# Nanobody variants against a bacterial rhodanese-like domain protein

The target is a bacterial rhodanese-like domain protein: MKTIDLAALRAALASSGAAMLLEALPERYFREGHLPGAVHFPHDNVAARAAAVLPDRRARIVVYCASDTCKNSHQAAEELVRLGYEDVAVFVGGKKEWLAAGLPLETEVR

The starting nanobody, numbered sequentially along its chain, is: EVQLVESGGGLVQPGGSLRLSCAASGFTISSYLMSWVRQAPGKGLEWIGEIWSSGKTLYNPSLKSLVTISRDNSKNTLYLQMNSLRAEDTATYYCTALIASPRSDGEAMEYWGQGTTVTVSS

Backbone model:
Amino acid sequence: MKTIDLAALRAALASSGAAMLLEALPERYFREGHLPGAVHFPHDNVAARAAAVLPDRRARIVVYCASDTCKNSHQAAEELVRLGYEDVAVFVGGKKEWLAAGLPLETEVR
Amino acid sequence: EVQLVESGGGLVQPGGSLRLSCAASGFTISSYLMSWVRQAPGKGLEWIGEIWSSGKTLYNPSLKSLVTISRDNSKNTLYLQMNSLRAEDTATYYCTALIASPRSDGEAMEYWGQGTTVTVSS
């Protein structure tokens, strides 16, 4: 499974041609705070969710969850690859690493 | 060649305001993550905030009421507006750019200016 570190994630989110950032946690955790621009994408029912929010199979996709011990992001990313998504990476450090770097979360749902 | 040149620093009284500029060359600032970072004498680096290609800004929560980041894409210049300055805001202020390398998957290069010094003193 391809991974992305914090610096590369920040560059990908901030640049033109933005990556799709997916949080693979239950909705409660997403509402409590998520990385800027993240879309709620729990690791269950990935096929149905992907049809709704990821129409382009060639899109650059990054999946994260709570921390480096959380497996939800890997599970969601593996299923996306099985479904034919071509550019999927996991931000292994997750929400914990983002917060440890002093970076802000969002609470808005859009 | 990528270059970042900060200007606008100097001596300012407590409660005053100051706008710093960062002139960029060798790349288009609107395509990449641009940040401001400061270092007070004898202290570590403190991230102030950043602006994304979309124009979205993020701020250090402890500073967000005091600072505003903006840019002028036609001048390829980044700005930091600072208000209600205090002695603890005395620092060297750096402009940074985070530019993804097209040849290195998952890697980005961080570029820094030389810094501009702000001294807040009565």
């Amino acid at each position: 499974m391809k991974t992305i570190d914090l610096a590369a994630l920040r560059a990908a989110l901030a640049s033109s041609g933005a990556a799709m950032l997916l949080e693979a946690l239950p909705e409660r955790y997403f509402r409590e705070g998520h990385l800027p621009g993240a879309v709620h994408f729990p690791h269950d029912n990935v096929a149905a969710r992907a049809a709704a929010v990821l129409p382009d199979r060639r899109a650059r996709i990054v999946v994260y969850c709570a921390s480096d011990t959380c497996k939800n992001s890997h599970q969601a990313a593996e299923e996306l690859v099985r479904l034919g998504y071509e550019d999927v990476a996991v931000f292994v450090g997750g929400k914990k690493e983002w917060l440890a770097a002093g970076l802000p979360l969002e609470t808005e749902v859009r | 060649e990528v270059q970042l040149v900060e200007s606008g620093g100097g001596l300012v009284q407590p409660g005053g305001s100051l706008r710093l500029s960062c002139a960029a060359s060798g790349f288009t600032i609107s395509s990449y993550l641009m940040s401001w970072v400061r270092q007070a004498p004898g202290k570590g680096l403190e991230w102030i905030g950043e602006i994304w290609s979309s124009g979205k800004t993020l701020y250090n929560p402890s500073l967000k009421s005091l600072v505003t980041i903006s840019r002028d894409n036609s001048k390829n210049t980044l700005y930091l507006q600072m208000n209600s300055l205090r002695a603890e805001d005395t620092a060297t202020y750096y402009c940074t750019a985070l530019i993804a390398s097209p040849r290195s998957d998952g890697e980005a290069m961080e570029y820094w200016g030389q810094g501009t010094t702000v001294t807040v003193s009565s």

Every structure and outcome here comes from computation, and none has been measured.

## CDR3 and the edge of CDR2

What is the expected binding outcome of Leu98→Phe? Probably diminished binding, so the starting design remains the parent, the design on which the next change is made. The binder's Leu98, in CDR3, rests against target helix residues Ala7, Arg10 and Ala11. With phenylalanine, no reliable bound arrangement emerges, suggesting that the ring fits this spot poorly.

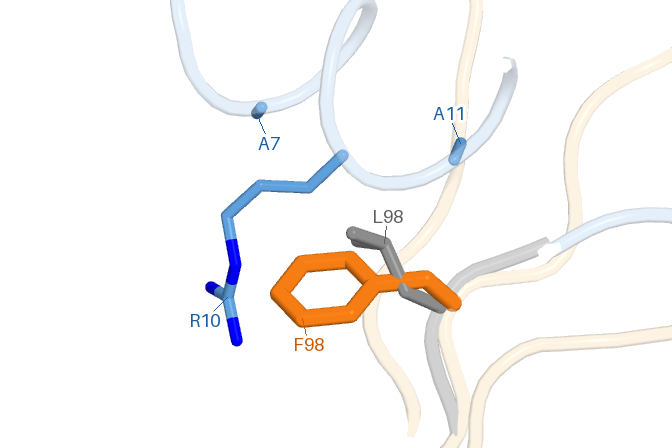
Leu98→Phe is overlaid on the parent's pose, with the old side chain gray, the new one orange, and target Ala7, Arg10 and Ala11 blue. Dashes in these pictures mark polar contacts in a single prediction; a bond that most other predictions lack is treated as absent in the text.

What does Asp105→Phe do to predicted affinity? It raises it, and this variant becomes the parent. In CDR3, aspartate only grazes target Lys2. Phenylalanine lies against target Ile4, Ala19, Arg60, Val62, Asp87 and Ala89, a largely nonpolar patch that probably suits a ring better than a charge.

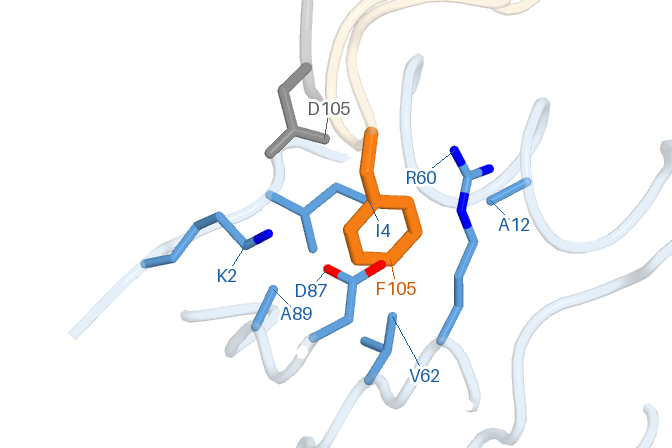
Asp105→Phe is shown near target Ile4, Arg60, Val62 and Asp87, with the old binder overlaid on the new pose.

Is the Tyr59→Ala variant predicted to bind more strongly? No, it appears comparable, and the parent keeps tyrosine. Either CDR2 residue merely brushes target Pro104, so the ring seems to contribute little. Binder Leu98 loses target Ala11 and binder Phe105 loses target Ala19, at no evident cost.

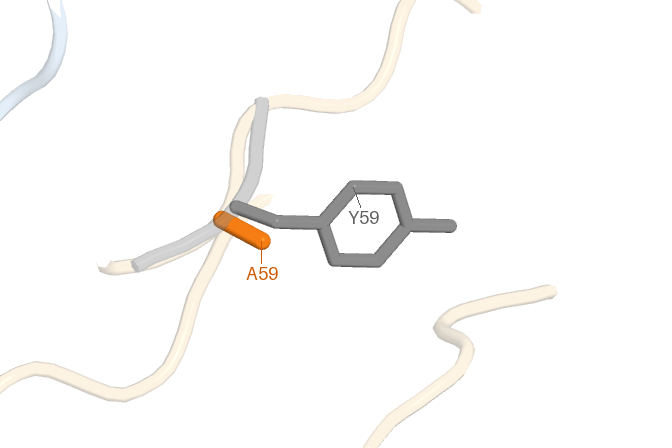
Tyr59→Ala is shown with no target residue close enough to draw.

## Along the target helix

Does Leu33→His + Gly106→Arg reduce predicted binding? Yes, sharply, and neither change is kept. In the parent, CDR1's Leu33 sits against target Arg10 and Ala14, while CDR3's Gly106 skims target Ile4 and Ala8. The variant cannot be placed with confidence. Added polarity at 33 or bulk and charge at 106 could be responsible, and this step cannot separate them.

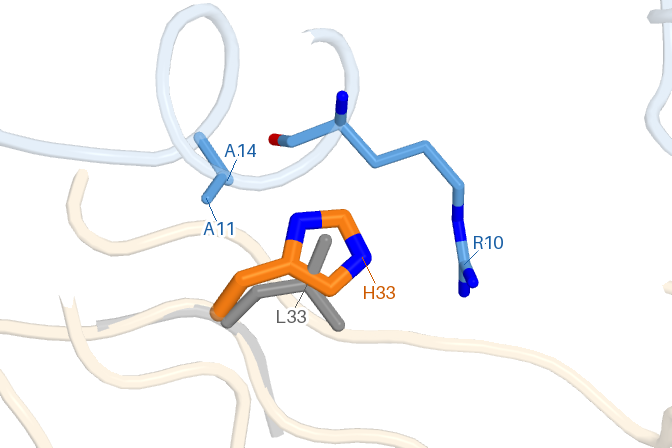
Leu33→His is overlaid on the parent's pose beside target Arg10, Ala11 and Ala14.

Which direction does modelled binding move with Leu33→Asp? Steeply downward, so leucine stays. Its contacts with target Arg10 and Ala14 give way to an uncertain complex. An acid might seem a natural partner for arginine, but this site apparently needs a nonpolar surface against the helix.

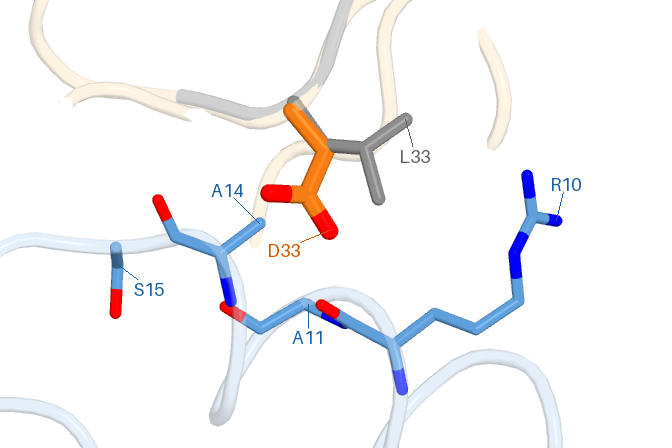
Leu33→Asp is overlaid on the parent's pose near target Arg10, Ala11, Ala14 and Ser15.

How does Ser53→Val rate for predicted binding? Highly beneficial, most likely, and it joins Phe105 in the parent. This CDR2 serine hydrogen-bonds to the backbone of target Ala14 and Ser16. Valine gives up those side-chain bonds and nestles against Ala14, keeping the backbone-to-backbone bond to that residue and the contact with target Ser15. Nonpolar packing seems to suit the end of the helix.

The interface also shifts elsewhere. Binder Ser35 gains a hydrogen bond to target Arg10, binder Pro61 meets target Pro104, and binder Phe105 loses target Ala19 and Val62.

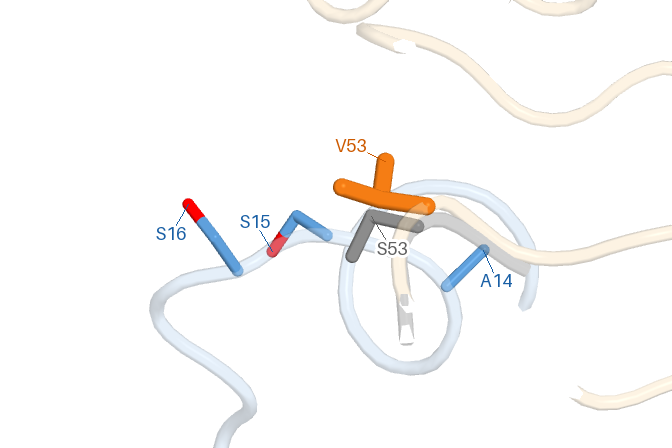
Ser53→Val is shown with target Ala14, Ser15 and Ser16.

## CDR2 and the target loops

What is the expected binding outcome of Lys56→Tyr? Probably diminished binding, and the parent stands. The binder's Lys56 forms a salt bridge with target Glu106, which tyrosine hardly reaches. Losing the charge pair is the likely cost.

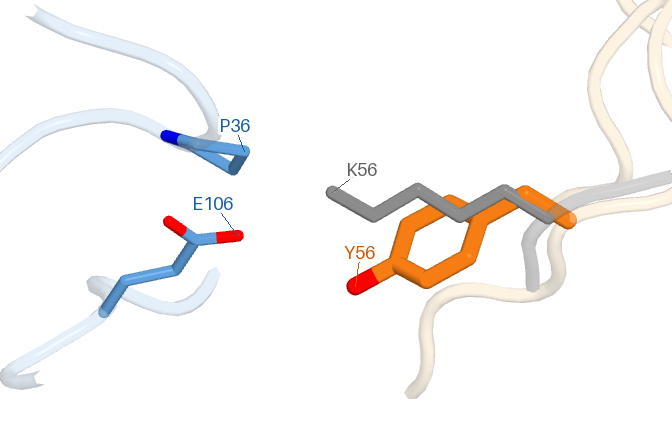
Lys56→Tyr is shown with target Pro36 and Glu106.

What does Leu33→Phe + Leu58→Val do to predicted affinity? It lowers it greatly, so both leucines remain. Binder Leu33 normally covers target Arg10 and Ala14, and binder Leu58 spans target Pro36 and Pro104. The variant finds no dependable placement. Both replacements are nonpolar, which suggests that shape matters, though neither can be blamed individually.

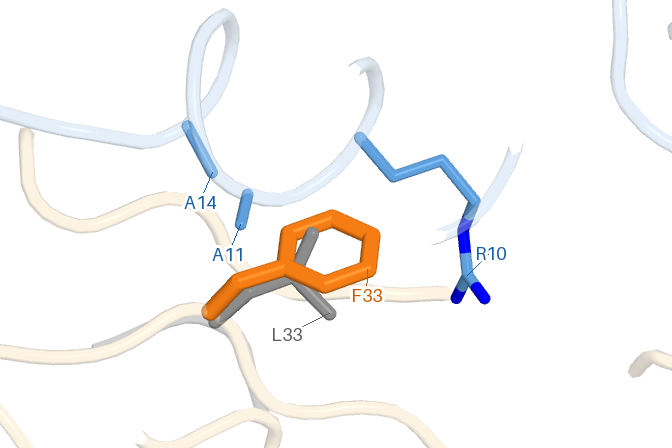
Leu33→Phe is overlaid on the parent's pose beside target Arg10, Ala11 and Ala14.

Is the Tyr59→Phe variant predicted to bind more strongly? No, it appears comparable and is not carried forward. Both rings make only glancing contact with target Pro104. Together with the alanine result, this suggests that neither the hydroxyl nor the ring matters much to the interface.

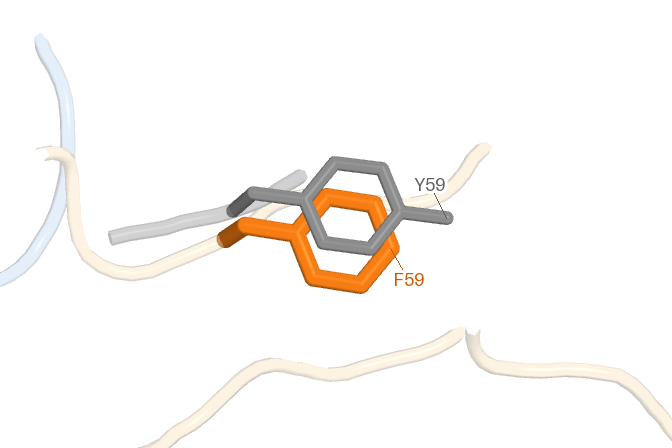
Tyr59→Phe is shown with no target residue near enough to include.

Does Trp52→Met reduce predicted binding? Yes, severely, and the parent keeps tryptophan. The binder's Trp52 bridges Leu13 and Ala14 of the target helix and Pro36 in a target loop. With methionine the bound position is uncertain, perhaps because a thin, flexible chain cannot replace a broad, rigid ring.

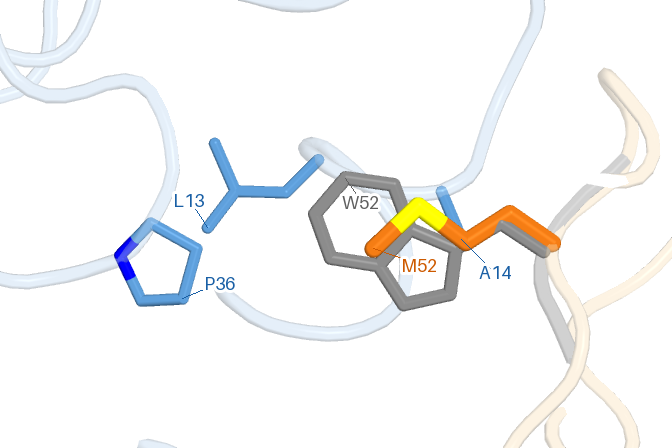
Trp52→Met is shown with target Leu13, Ala14 and Pro36.

## Around target Arg10 and Pro36

How does Ser35→Gln + Leu98→Met rate for predicted binding? Very harmful, most likely, and both changes are dropped. In the parent, Ser35 of CDR1 hydrogen-bonds to target Arg10, and Leu98 leans on target Ala7 and Arg10. The variant yields no trustworthy complex. Longer side chains may disturb the fit around the arginine, but their separate effects are unknown.

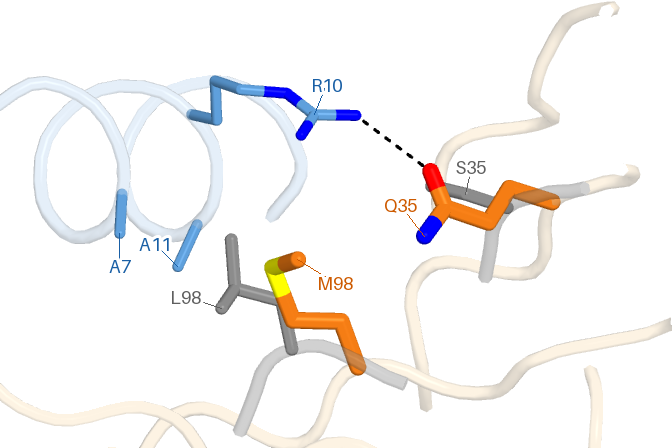
Ser35→Gln + Leu98→Met is shown with target Ala7, Arg10 and Ala11.

Which direction does modelled binding move with Lys56→His? Downward, so lysine stays. The salt bridge to target Glu106 disappears and histidine makes no lasting contact, although binder Phe105 regains target Val62. Histidine is shorter and mostly uncharged at neutral pH, so this step, like the tyrosine one, points to a need for positive charge.

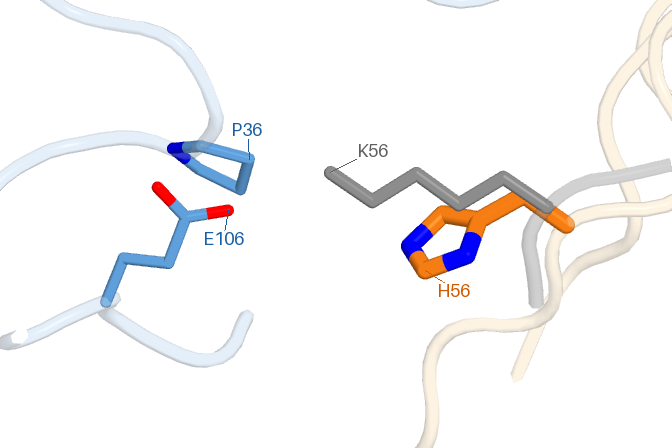
Lys56→His is shown with target Pro36 and Glu106.

What is the expected binding outcome of Ser35→Tyr? Probably diminished binding, leaving the parent as it is. Tyrosine presses against target Arg10 where serine makes a hydrogen bond, and binder Phe105 again picks up target Val62. A small polar partner appears to serve the arginine better here than a bulky ring.

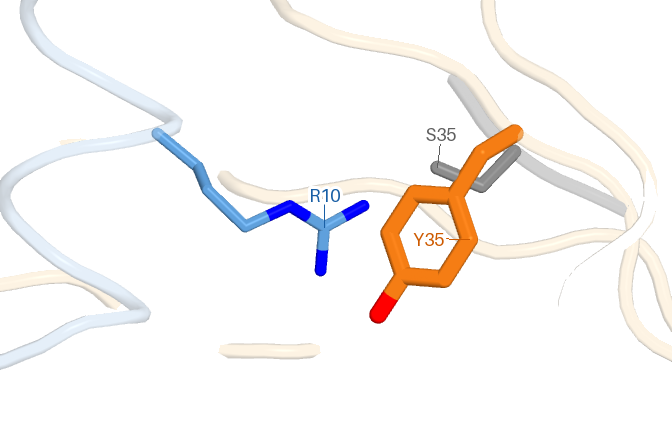
Ser35→Tyr is shown with target Arg10.

What does Trp52→Tyr do to predicted affinity? It lowers it greatly, and the change is set aside. Tryptophan's contacts with target Leu13, Ala14 and Pro36 give way to a poorly defined complex. Since methionine also falls short, the site seems to need the size and shape of the double ring.

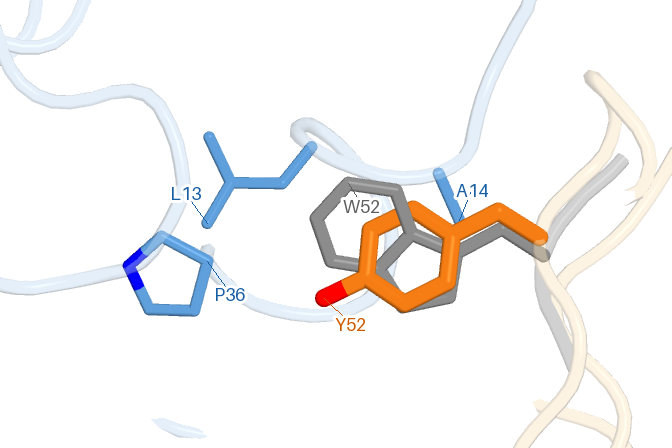
Trp52→Tyr is shown with target Leu13, Ala14 and Pro36.

Is the Trp52→Tyr + Ala108→Ser variant predicted to bind more strongly? No, it appears to bind far more weakly and is not kept. The parent's Ala108, in CDR3, lightly touches target Ala7, Ala8 and Ala11. The tryptophan is again missing, and again no reliable placement emerges. Trp52→Tyr alone produces a large predicted loss, so this step shows only that serine does not rescue it.

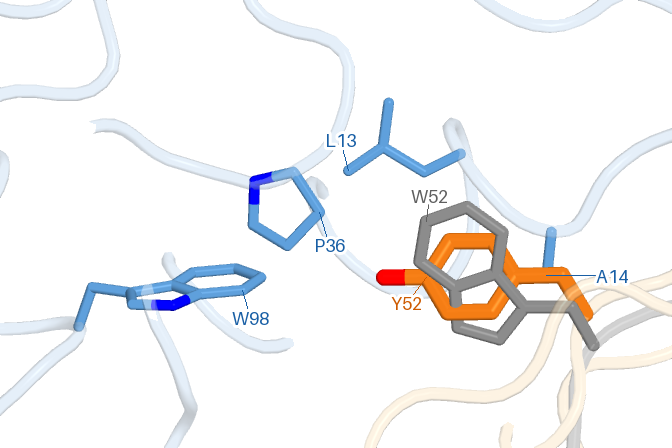
Trp52→Tyr is shown with target Leu13, Ala14, Pro36 and Trp98.

Does Leu58→Phe reduce predicted binding? Yes, by a wide margin, so leucine remains. Leucine reaches both Pro36 and Pro104 of the target, whereas phenylalanine keeps only Pro36. Binder Trp47, Pro61 and Phe105 also lose target Gly102, Pro104 and Ala89, respectively. The larger ring may wedge the surfaces apart.

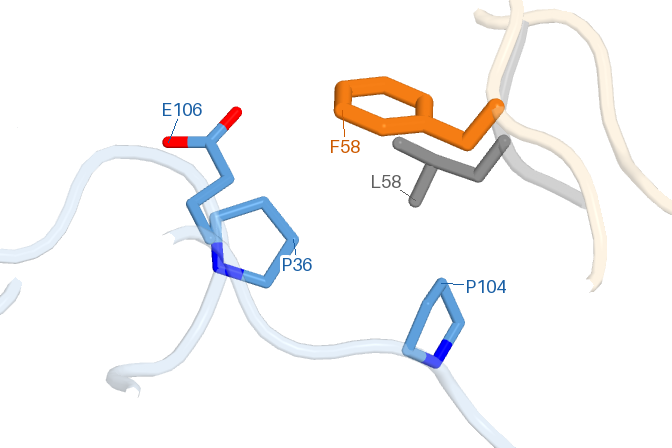
Leu58→Phe is shown with target Pro36, Pro104 and Glu106.

## CDR3 and the target's N-terminal region

Which direction does modelled binding move with Leu98→Lys? Far downward, and the parent is unchanged. Leucine lies against target Ala7 and Arg10, while the lysine variant has no convincing bound position. A positive charge beside the arginine is probably unfavorable, and the earlier phenylalanine result suggests that leucine's shape counts too.

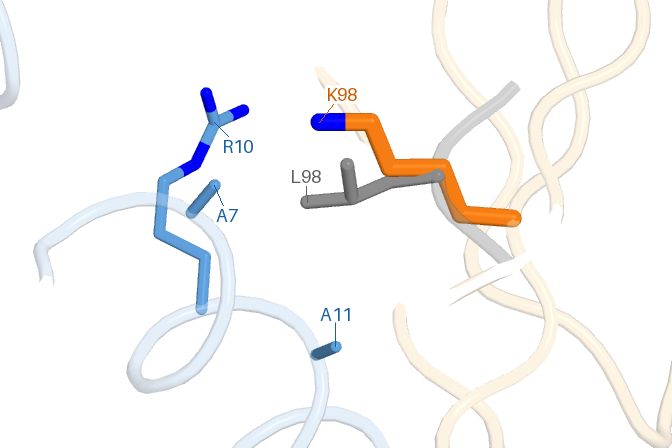
Leu98→Lys is overlaid on the parent's pose beside target Ala7, Arg10 and Ala11.

How does Ile99→Ser + Gly106→Thr rate for predicted binding? Beneficial, most likely, and both CDR3 changes are kept. Binder Ile99 has no consistent target contact, while serine just reaches target Ala11. Binder Gly106 only skims target Ile4, Asp5 and Ala8, whereas threonine settles against target Lys2 and Ile4. Binder Phe105 also recovers target Ala19 and Val62, and binder Ala108 closes onto target Ala8. A snugger loop may explain the gain, but neither change can be credited alone.

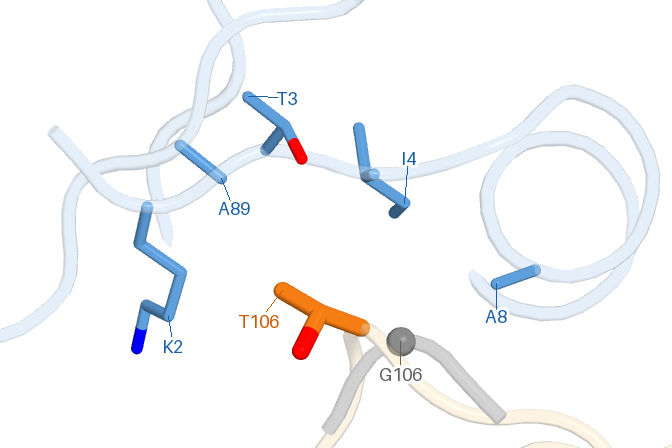
Gly106→Thr is shown with target Lys2, Thr3, Ile4, Ala8 and Ala89.

## The whole interface

The best design of the series carries Ser53→Val + Ile99→Ser + Asp105→Phe + Gly106→Thr. Its interface is modelled with confidence, and it is predicted to bind far better than the starting nanobody.

Its sequence is: EVQLVESGGGLVQPGGSLRLSCAASGFTISSYLMSWVRQAPGKGLEWIGEIWVSGKTLYNPSLKSLVTISRDNSKNTLYLQMNSLRAEDTATYYCTALSASPRSFTEAMEYWGQGTTVTVSS

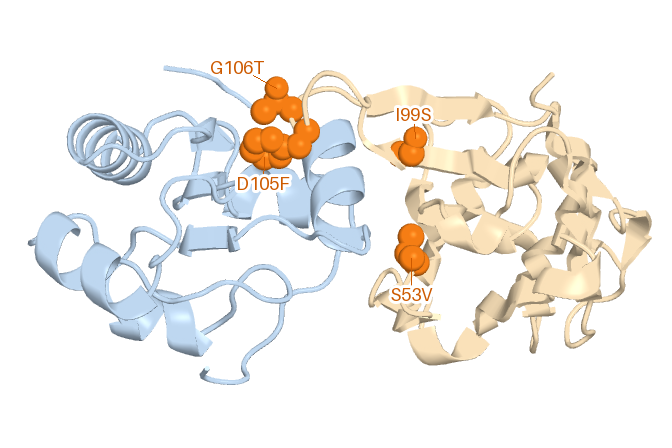
The final complex shows the target in pale blue and the binder in pale orange, with side chains that differ from the start as orange spheres.

What does this target want from a binder? Along the target helix, the predictions favor leucines at binder positions 33 and 98, tryptophan at 52 and valine at 53. Target Arg10 takes a hydrogen bond from the binder's small Ser35 and a salt bridge from its Glu50, which no step varies.

At the target loops, the predictions favor binder Leu58 across the prolines and a positive Lys56 opposite target Glu106, with the unvaried framework residues Trp47, Asn60 and Pro61 adding contact. In CDR3 they favor phenylalanine at 105 over the patch around target Ile4 and Val62, along with binder Ser99 and Thr106 as a pair. Binder position 59 tolerates alanine or phenylalanine.

The predictions argue against an acid at binder position 33, a positive charge at 98, rings at 35, 58 or 98, a smaller residue at 52, and loss of the charge at 56.